The target is a 7,8-dihydroneopterin aldolase from the Bacteroidota/Chlorobiota group: MDKLTLKGLRFHAPHGYYEEERIEGNDFEVDLVFYADLSEAGRSDDLSQTIDYQKAETAVKNIMEGTSVKLIETLTLRIGEQVFETFPNLQKLEVSVRKMEPPIETKAEYSEVQMTWTR

The starting binder is a nanobody: QVQLQESGGGLVQAGGSLRLSCAASGGSLGFDSMAWFRQAPGKAREFAAGINWNGGSTDYEDSVKGRFTISRDNAKNTMYLQMNSLKPEDTAVYYCAASYAVGKGRERDEDDYVYWGKGTQVTVSS

Computed backbone of the complex, before any changes:
């Protein structure tokens, strides 16, 4: 099964467990992986035969810039539910949300939640 | 899987009142945007009323303003539309709609709403 990936969509947004995080904001990255047969789009060179990932990017942007939440699990779940509903013929979607430089004592590049939707 | 279920429709005489409910189930919580759209016979589906997550921002199409009141109970994941002073021109199928977020300034645009109920008929007789 072929896949199309939007990797590393970047946001600064007021999501976080601690109030200071919601005031200052955190940096996030979002990945979307769409699993579908892409060969017809490739043969026809026809935009209408592929995944309109601009619609997906818009949904991600609206959620990431929307209501503040505490957990990246909540962001990941909402993004996946809304994107997967936007593409009702899509067989599988993976969504990853990374919170960059999480506020833990050990230095870490990010914490990441990844979830999968299948039909 | 998110589901929206409308209830409260029916037949009412002009000047009467009805209260519509839209119960959300499945999926995660916290739709930023919920709205009622309505479709009169032979017409396009149109925005009637909308509400945001914080419950402080409401929006009404001009023809229902002052007569309809939208509200939501986030603990029950339910949105309501109180319809007073009903007129025959309010006759329509009323649809509940929701999205986790809509674009700024697009709160009336049905294309930004991803989840939809099946609709409930409201009929206002003379």
């Amino acid at each position: 099964m072929d896949k199309l990936t939007l990797k590393g969509l970047r946001f600064h947004a007021p999501h976080g467990y601690y109030e200071e995080e919601r005031i200052e904001g955190n940096d996030f990255e979002v990945d979307l992986v769409f699993y579908a047969d892409l060969s017809e789009a490739g043969r026809s060179d026809d935009l209408s035969q592929t995944i309109d990932y601009q619609k997906a990017e818009t949904a991600v942007k609206n959620i990431m810039e929307g209501t503040s939440v505490k957990l990246i699990e909540t962001l990941t779940l909402r993004i996946g539910e809304q994107v997967f509903e936007t593409f009702p013929n899509l067989q599988k979607l993976e969504v990853s949300v990374r919170k960059m430089e999480p506020p833990i004592e050990t230095k870490a590049e990010y914490s990441e939640v990844q979830m999968t939707w299948t039909r | 899987q998110v589901q929206l279920q409308e209830s409260g429709g029916g037949l009412v005489q002009a000047g009467g009142s009805l209260r519509l409910s839209c119960a959300a189930s499945g999926g995660s919580l916290g739709f930023d945007s919920m709205a009622w759209f309505r479709q009169a016979p032979g017409k396009a589906r149109e925005f009637a009323a909308g509400i945001n997550w914080n419950g402080g921002s409401t929006d009404y199409e001009d023809s229902v303003k002052g007569r309809f009141t939208i509200s939501r109970d986030n603990a029950k994941n339910t949105m309501y539309l109180q319809m007073n002073s009903l007129k025959p021109e309010d006759t329509a199928v009323y649809y509940c709609a929701a999205s986790y977020a809509v674009g700024k300034g697009r709160e009336r645009d049905e294309d930004d709403y991803v989840y939809w109920g099946k609709g409930t008929q409201v009929t206002v007789s003379s």

The site is mostly helical. The binder's CDR1 loop meets target Leu77, Arg78, Glu81 and the loop residue Thr67, while CDR3 covers target Asn62, Ile63, Arg78, Glu81, Gln82 and Glu85. Numbering is sequential along each chain and follows no antibody scheme.

All structures and outcomes here are computed, and only experiments could confirm them. Each candidate carries substitutions in the binder and is compared with the parent sequence, the best design so far.

Problem: Binder Tyr100 lies against target Ile63, Arg78, Glu81 and Gln82, hydrogen-bonding to Glu81, while Ala101 touches target Asn62 and Ile63. Would Tyr100Phe with Ala101Ile hurt how this binder sticks?

Solution: Yes, it is predicted to hurt badly, and no reliable pose emerges. Losing the hydroxyl or crowding the alanine's space could each be responsible.

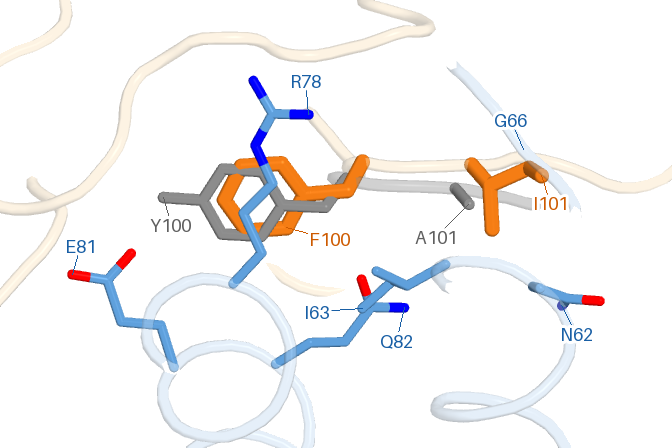
Tyr100Phe and Ala101Ile near target Ile63, Arg78, Glu81 and Gln82, with old side chains gray, new ones orange and target residues blue. In every panel, a dashed line is a polar contact in that particular model; the discussion ignores those that don't recur across predictions.

Problem: Binder Tyr115 hydrogen-bonds to the backbone of target Glu81 and rests on Glu85. Where does Tyr115Phe stand relative to the parent sequence?

Solution: Ahead in predicted binding, so it becomes the parent sequence. Phe115 lies against both glutamates, perhaps fitting their carbon stems better with no hydroxyl to satisfy. Binder Ser28 and Ser99 gain hydrogen bonds to target Arg78 and Gln82, respectively, while binder Leu29 and Asp32 lose some contacts.

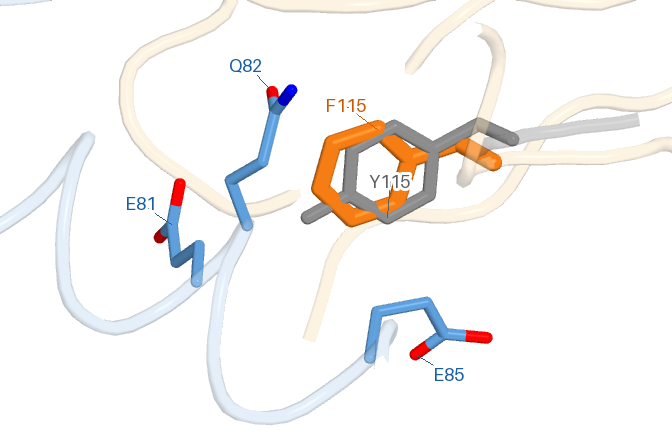
Tyr115Phe beside target Glu81, Gln82 and Glu85.

Problem: Binder Gly103 only grazes target Asn62. Is the effect of Gly103Gln on affinity positive, negative or null?

Solution: Negative, as modelled. Glutamine also just brushes Asn62, and binder Gly30 gains a backbone hydrogen bond to target Arg78. These contacts do not explain the decline.

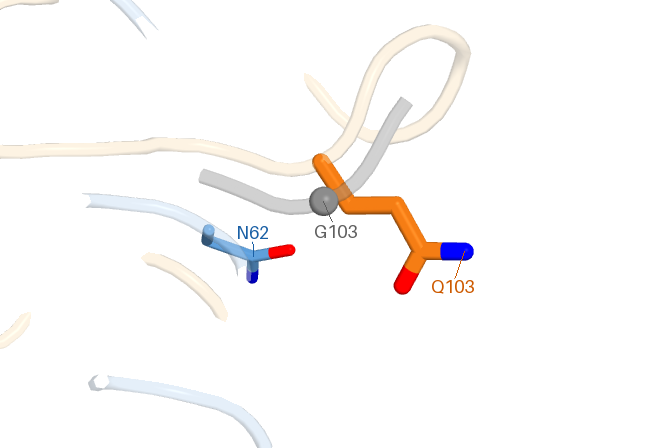
Gly103Gln beside target Asn62.

Problem: Would Gly103Leu, replacing the same glycine near target Asn62, be a step backward?

Solution: No, the prediction is closer to standing still, and the parent sequence stays. Leucine finds no lasting contact. Binder Trp53 picks up target Thr67 and binder Val102 picks up target Asn62, possibly offsetting contacts that binder Ala101 loses with target Ile63 and Gln82.

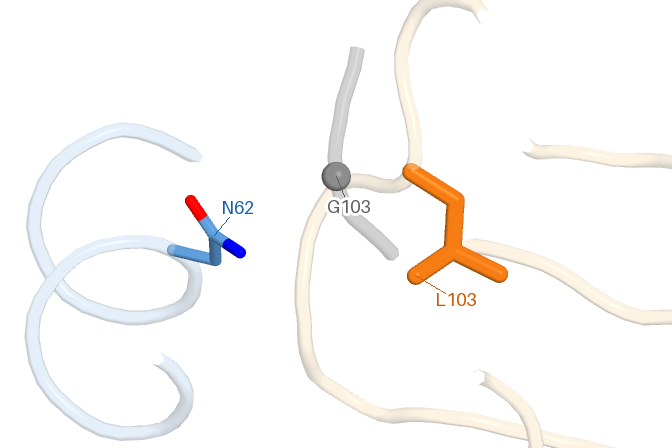
Gly103Leu beside target Asn62.

Problem: Binder Gly27 skims target Glu81. Neighboring Ser28 touches target Leu77 and hydrogen-bonds to Arg78 and, through its own backbone, Glu81. Is Gly27Phe with Ser28Glu a gain or a loss?

Solution: A predicted loss. Phe27 hardly reaches the target and Glu28 keeps none of serine's contacts, although binder Asp32 regains a bond to the backbone of target Thr67. Repulsion between Glu28 and target Glu81 is plausible, but either substitution could be at fault.

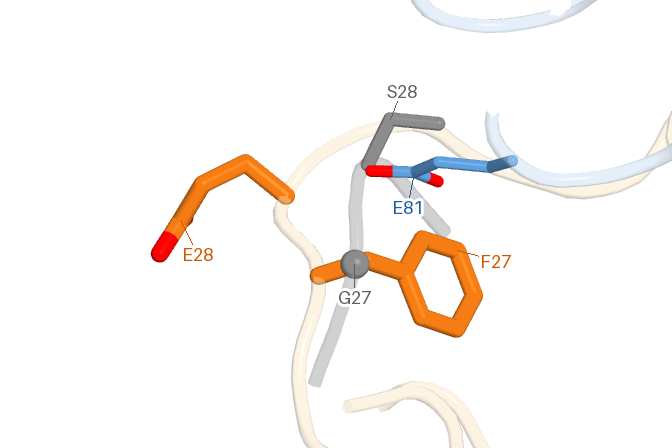
Gly27Phe and Ser28Glu near target Glu81, with the old binder laid onto the new pose.

Problem: Binder Tyr100 spans target Ile63, Arg78, Glu81 and Gln82, with Ala101 against target Asn62 and Ile63. In which direction do Tyr100Glu and Ala101Tyr push binding?

Solution: Sharply downward in the prediction, with no dependable placement. An acid replaces a ring near target Glu81 and a ring replaces a methyl group, so both charge and crowding may matter.

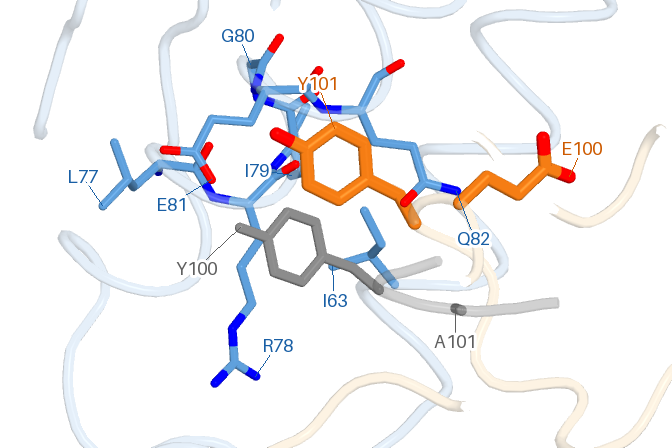
Tyr100Glu and Ala101Tyr laid onto the earlier pose, near target Ile63, Arg78, Glu81 and Gln82.

Problem: Binder Phe31 has no persistent target contact, whereas Phe115 rests on target Glu81 and Glu85. Would Phe31Leu with Phe115Tyr hurt binding?

Solution: Yes, it is predicted to hurt. Leu31 stays unengaged, and Tyr115 bonds to the target backbone at Glu81 and Gln82. Binder Leu29 recovers its bond to target Arg78, but binder Ser28 and Ser99 lose the bonds they gained with Phe115. That reversal suggests tyrosine contributes, without clearing Leu31.

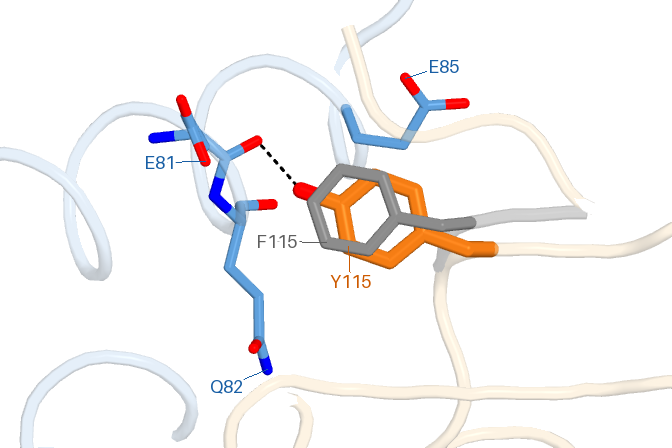
Phe115Tyr beside target Glu81, Gln82 and Glu85.

Problem: Binder Ser28 and Tyr100 both contact target Arg78 and Glu81. Where does a candidate with Ser28Glu and Tyr100Glu stand?

Solution: Far behind the parent sequence in computed binding, without a trustworthy pose. Although Arg78 could pair with an acid, adding negative charges near Glu81 while removing the ring probably costs more.

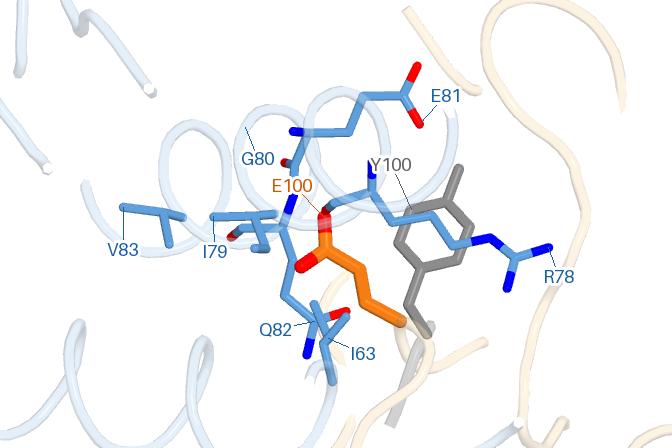
Tyr100Glu laid onto the earlier pose, near target Ile63, Arg78, Glu81 and Gln82.

Problem: Binder Phe115 leans on target Glu81 and Glu85. Is the effect of Phe115Arg positive, negative or null?

Solution: Strongly negative, by prediction, and the binder cannot be placed reliably. These glutamates apparently serve better as a surface for a ring than as partners for a flexible, positively charged side chain.

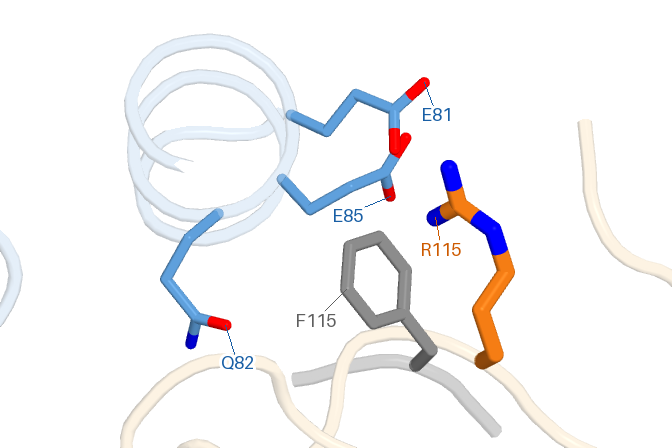
Phe115Arg beside target Glu81, Gln82 and Glu85.

Problem: Binder Ser28 contacts target Leu77, Arg78 and Glu81, and binder Asp32 hydrogen-bonds to target Thr67. Would Ser28Gln with Asp32Glu be a step backward?

Solution: No, it is a large predicted step forward, and this candidate becomes the parent sequence. Gln28 keeps serine's hydrogen bonds and extends its packing to target Thr74 and Arg78. Glu32 bonds to both the side chain and backbone of Thr67, which binder Trp53 now also engages. Binder Ala101 gains target Ala59 but loses Asn62 and its bond to Gln82. Longer polar side chains probably reach their partners more easily, though neither substitution can be credited alone.

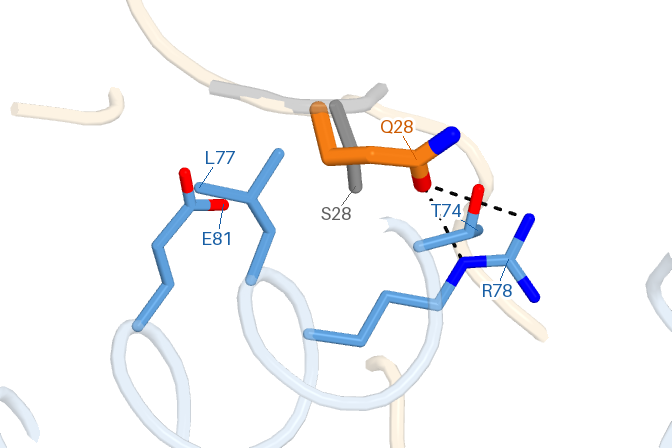
Ser28Gln among target Thr74, Leu77, Arg78 and Glu81.

Problem: Binder Phe115 still rests on target Glu81 and Glu85. Is Phe115Tyr alone a gain or a loss?

Solution: A computed loss, although the hydrogen bond to the Glu81 backbone returns. That bond may not repay the cost of stripping water from the hydroxyl.

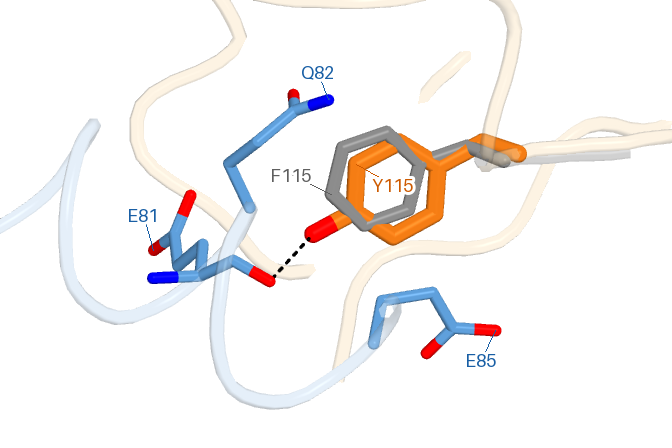
Phe115Tyr near target Glu81, Gln82 and Glu85.

Problem: Binder Tyr100 sits among target Ile63, Arg78, Glu81 and Gln82, while binder Asp112 scarcely meets Gln82. Which way do Tyr100Glu and Asp112Leu push binding?

Solution: Steeply downward, as modelled, leaving no credible pose. Tyr100Glu fares this way with each of its partners, making it the likely cause.

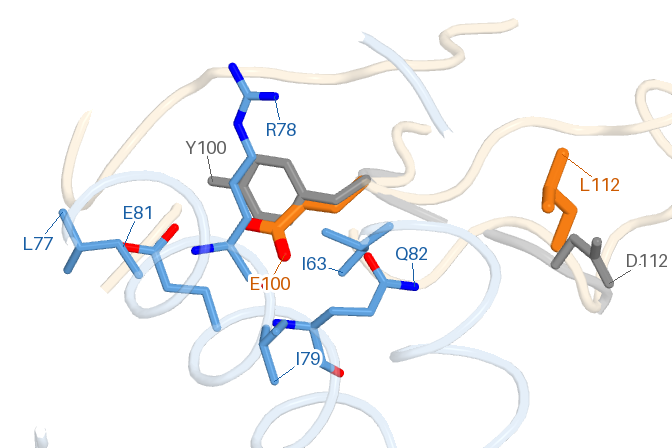
Tyr100Glu and Asp112Leu laid onto the earlier pose, near target Ile63, Arg78, Glu81 and Gln82.

Problem: The backbone of binder Gly30 bonds to target Arg78, and binder Gly103 brushes target Asn62. Would Gly30Thr with Gly103Asp weaken binding?

Solution: Yes, the expected damage is large. Thr30 keeps the backbone bond and Asp103 adds a hydrogen bond to Asn62, but binder Gln28 and Tyr100 lose theirs to target Glu81. Replacing either flexible glycine may shift its loop at the expense of more valuable contacts.

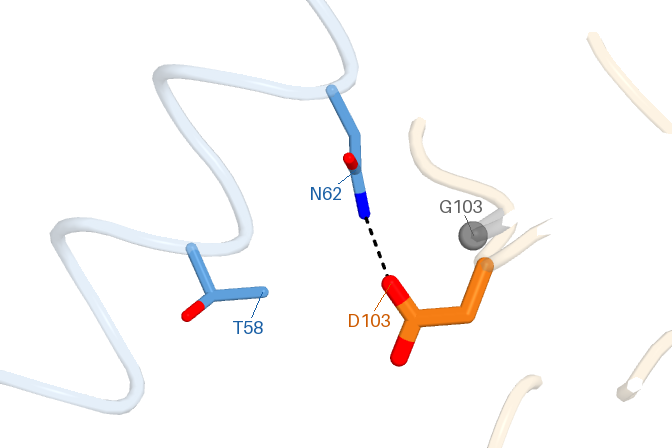
Gly103Asp beside target Thr58 and Asn62.

Problem: Binder Tyr100 bridges target Ile63 and the helix bearing Glu81, and binder Val114 touches target Gln82 and Glu85. Where does Tyr100Asn with Val114Ile stand?

Solution: Far behind the parent sequence in the prediction, with its placement uncertain. Asparagine is probably too short to replace the ring, though the larger isoleucine may also interfere.

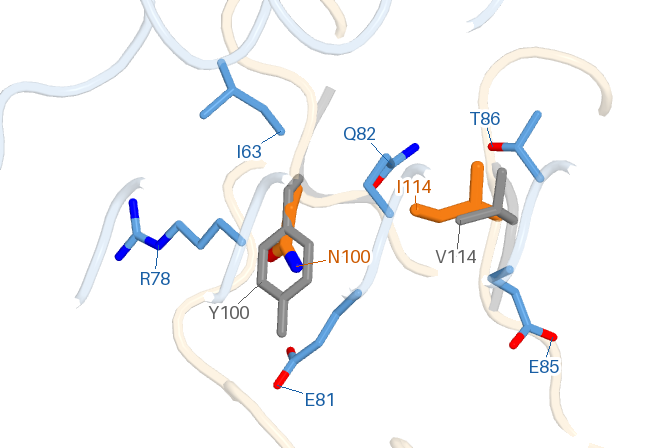
Tyr100Asn and Val114Ile laid onto the earlier pose, near target Ile63, Glu81, Gln82 and Glu85.

Problem: Binder Gln28 lies along target Thr74, Leu77 and Arg78, bonding to Arg78 and Glu81. Is the effect of Gln28Tyr positive, negative or null?

Solution: The computed effect is strongly negative. Tyrosine retains Leu77 and Arg78 but loses Thr74 and the backbone bond to Glu81. Binder Tyr100 also loses its Glu81 bond, and the contacts of binder Ala101 shift, suggesting that the rigid ring unsettles both loops.

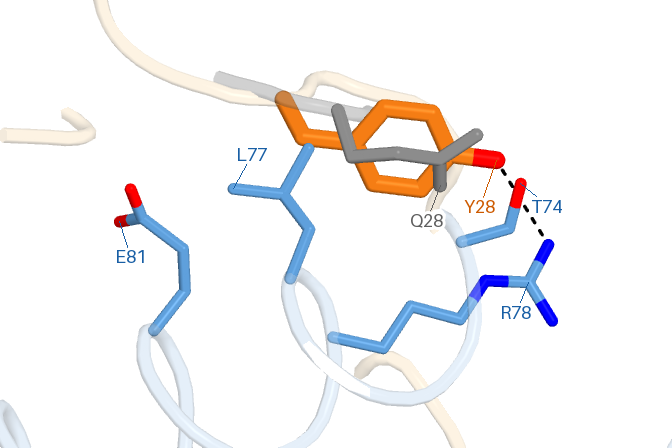
Gln28Tyr among target Thr74, Leu77, Arg78 and Glu81.

Problem: Binder Leu29 makes only glancing contact with target Glu81. Would Leu29Arg be a step backward?

Solution: Yes, predicted binding worsens greatly. Arg29 bonds to target Arg78 through its backbone and binder Ala101 gains contacts, but binder Gln28 loses target Thr74 and its bonds to Arg78 and Glu81. Disturbing this neighbor probably outweighs the gains.

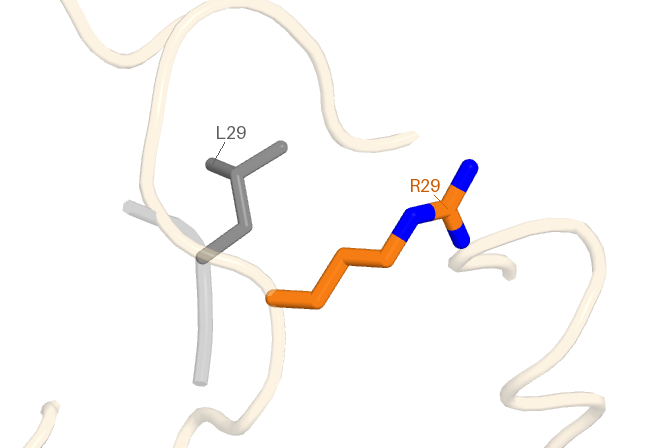
Leu29Arg, with no target residue close enough to be drawn.

The best design carries Ser28Gln, Asp32Glu and Tyr115Phe, and is predicted to bind far better than the start, with a confidently modelled interface: QVQLQESGGGLVQAGGSLRLSCAASGGQLGFESMAWFRQAPGKAREFAAGINWNGGSTDYEDSVKGRFTISRDNAKNTMYLQMNSLKPEDTAVYYCAASYAVGKGRERDEDDYVFWGKGTQVTVSS

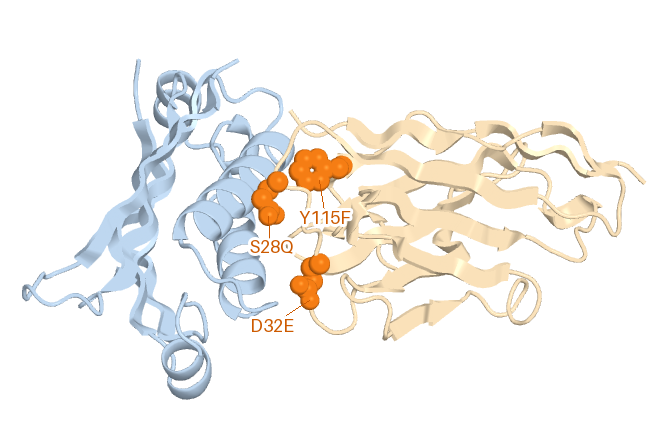
The final complex, with the target pale blue, the binder pale orange and the substituted side chains as orange spheres.

What does this target want from a binder? In CDR3, the predictions favor tyrosine at 100, packing broadly and bonding to target Glu81, although it is never replaced alone. At 115 they favor phenylalanine over tyrosine or arginine against target Glu81 and Glu85. Small Ala101, along with Ser99 and Val114, supports the contact around target Gln82. In CDR1, they favor the pairing of a long, neutral polar glutamine at 28, reaching target Thr74, Leu77 and Arg78, with glutamate at 32, which joins binder Trp53 at target Thr67.

The predictions disfavor tyrosine at 28, arginine at 29 and the combinations that put an acid at 28 or 100, and no candidate replacing Gly103 improves on its parent. An added hydrogen bond or an opposite charge is not enough here: the favored design preserves ring packing and the bonds to target Arg78 and Glu81.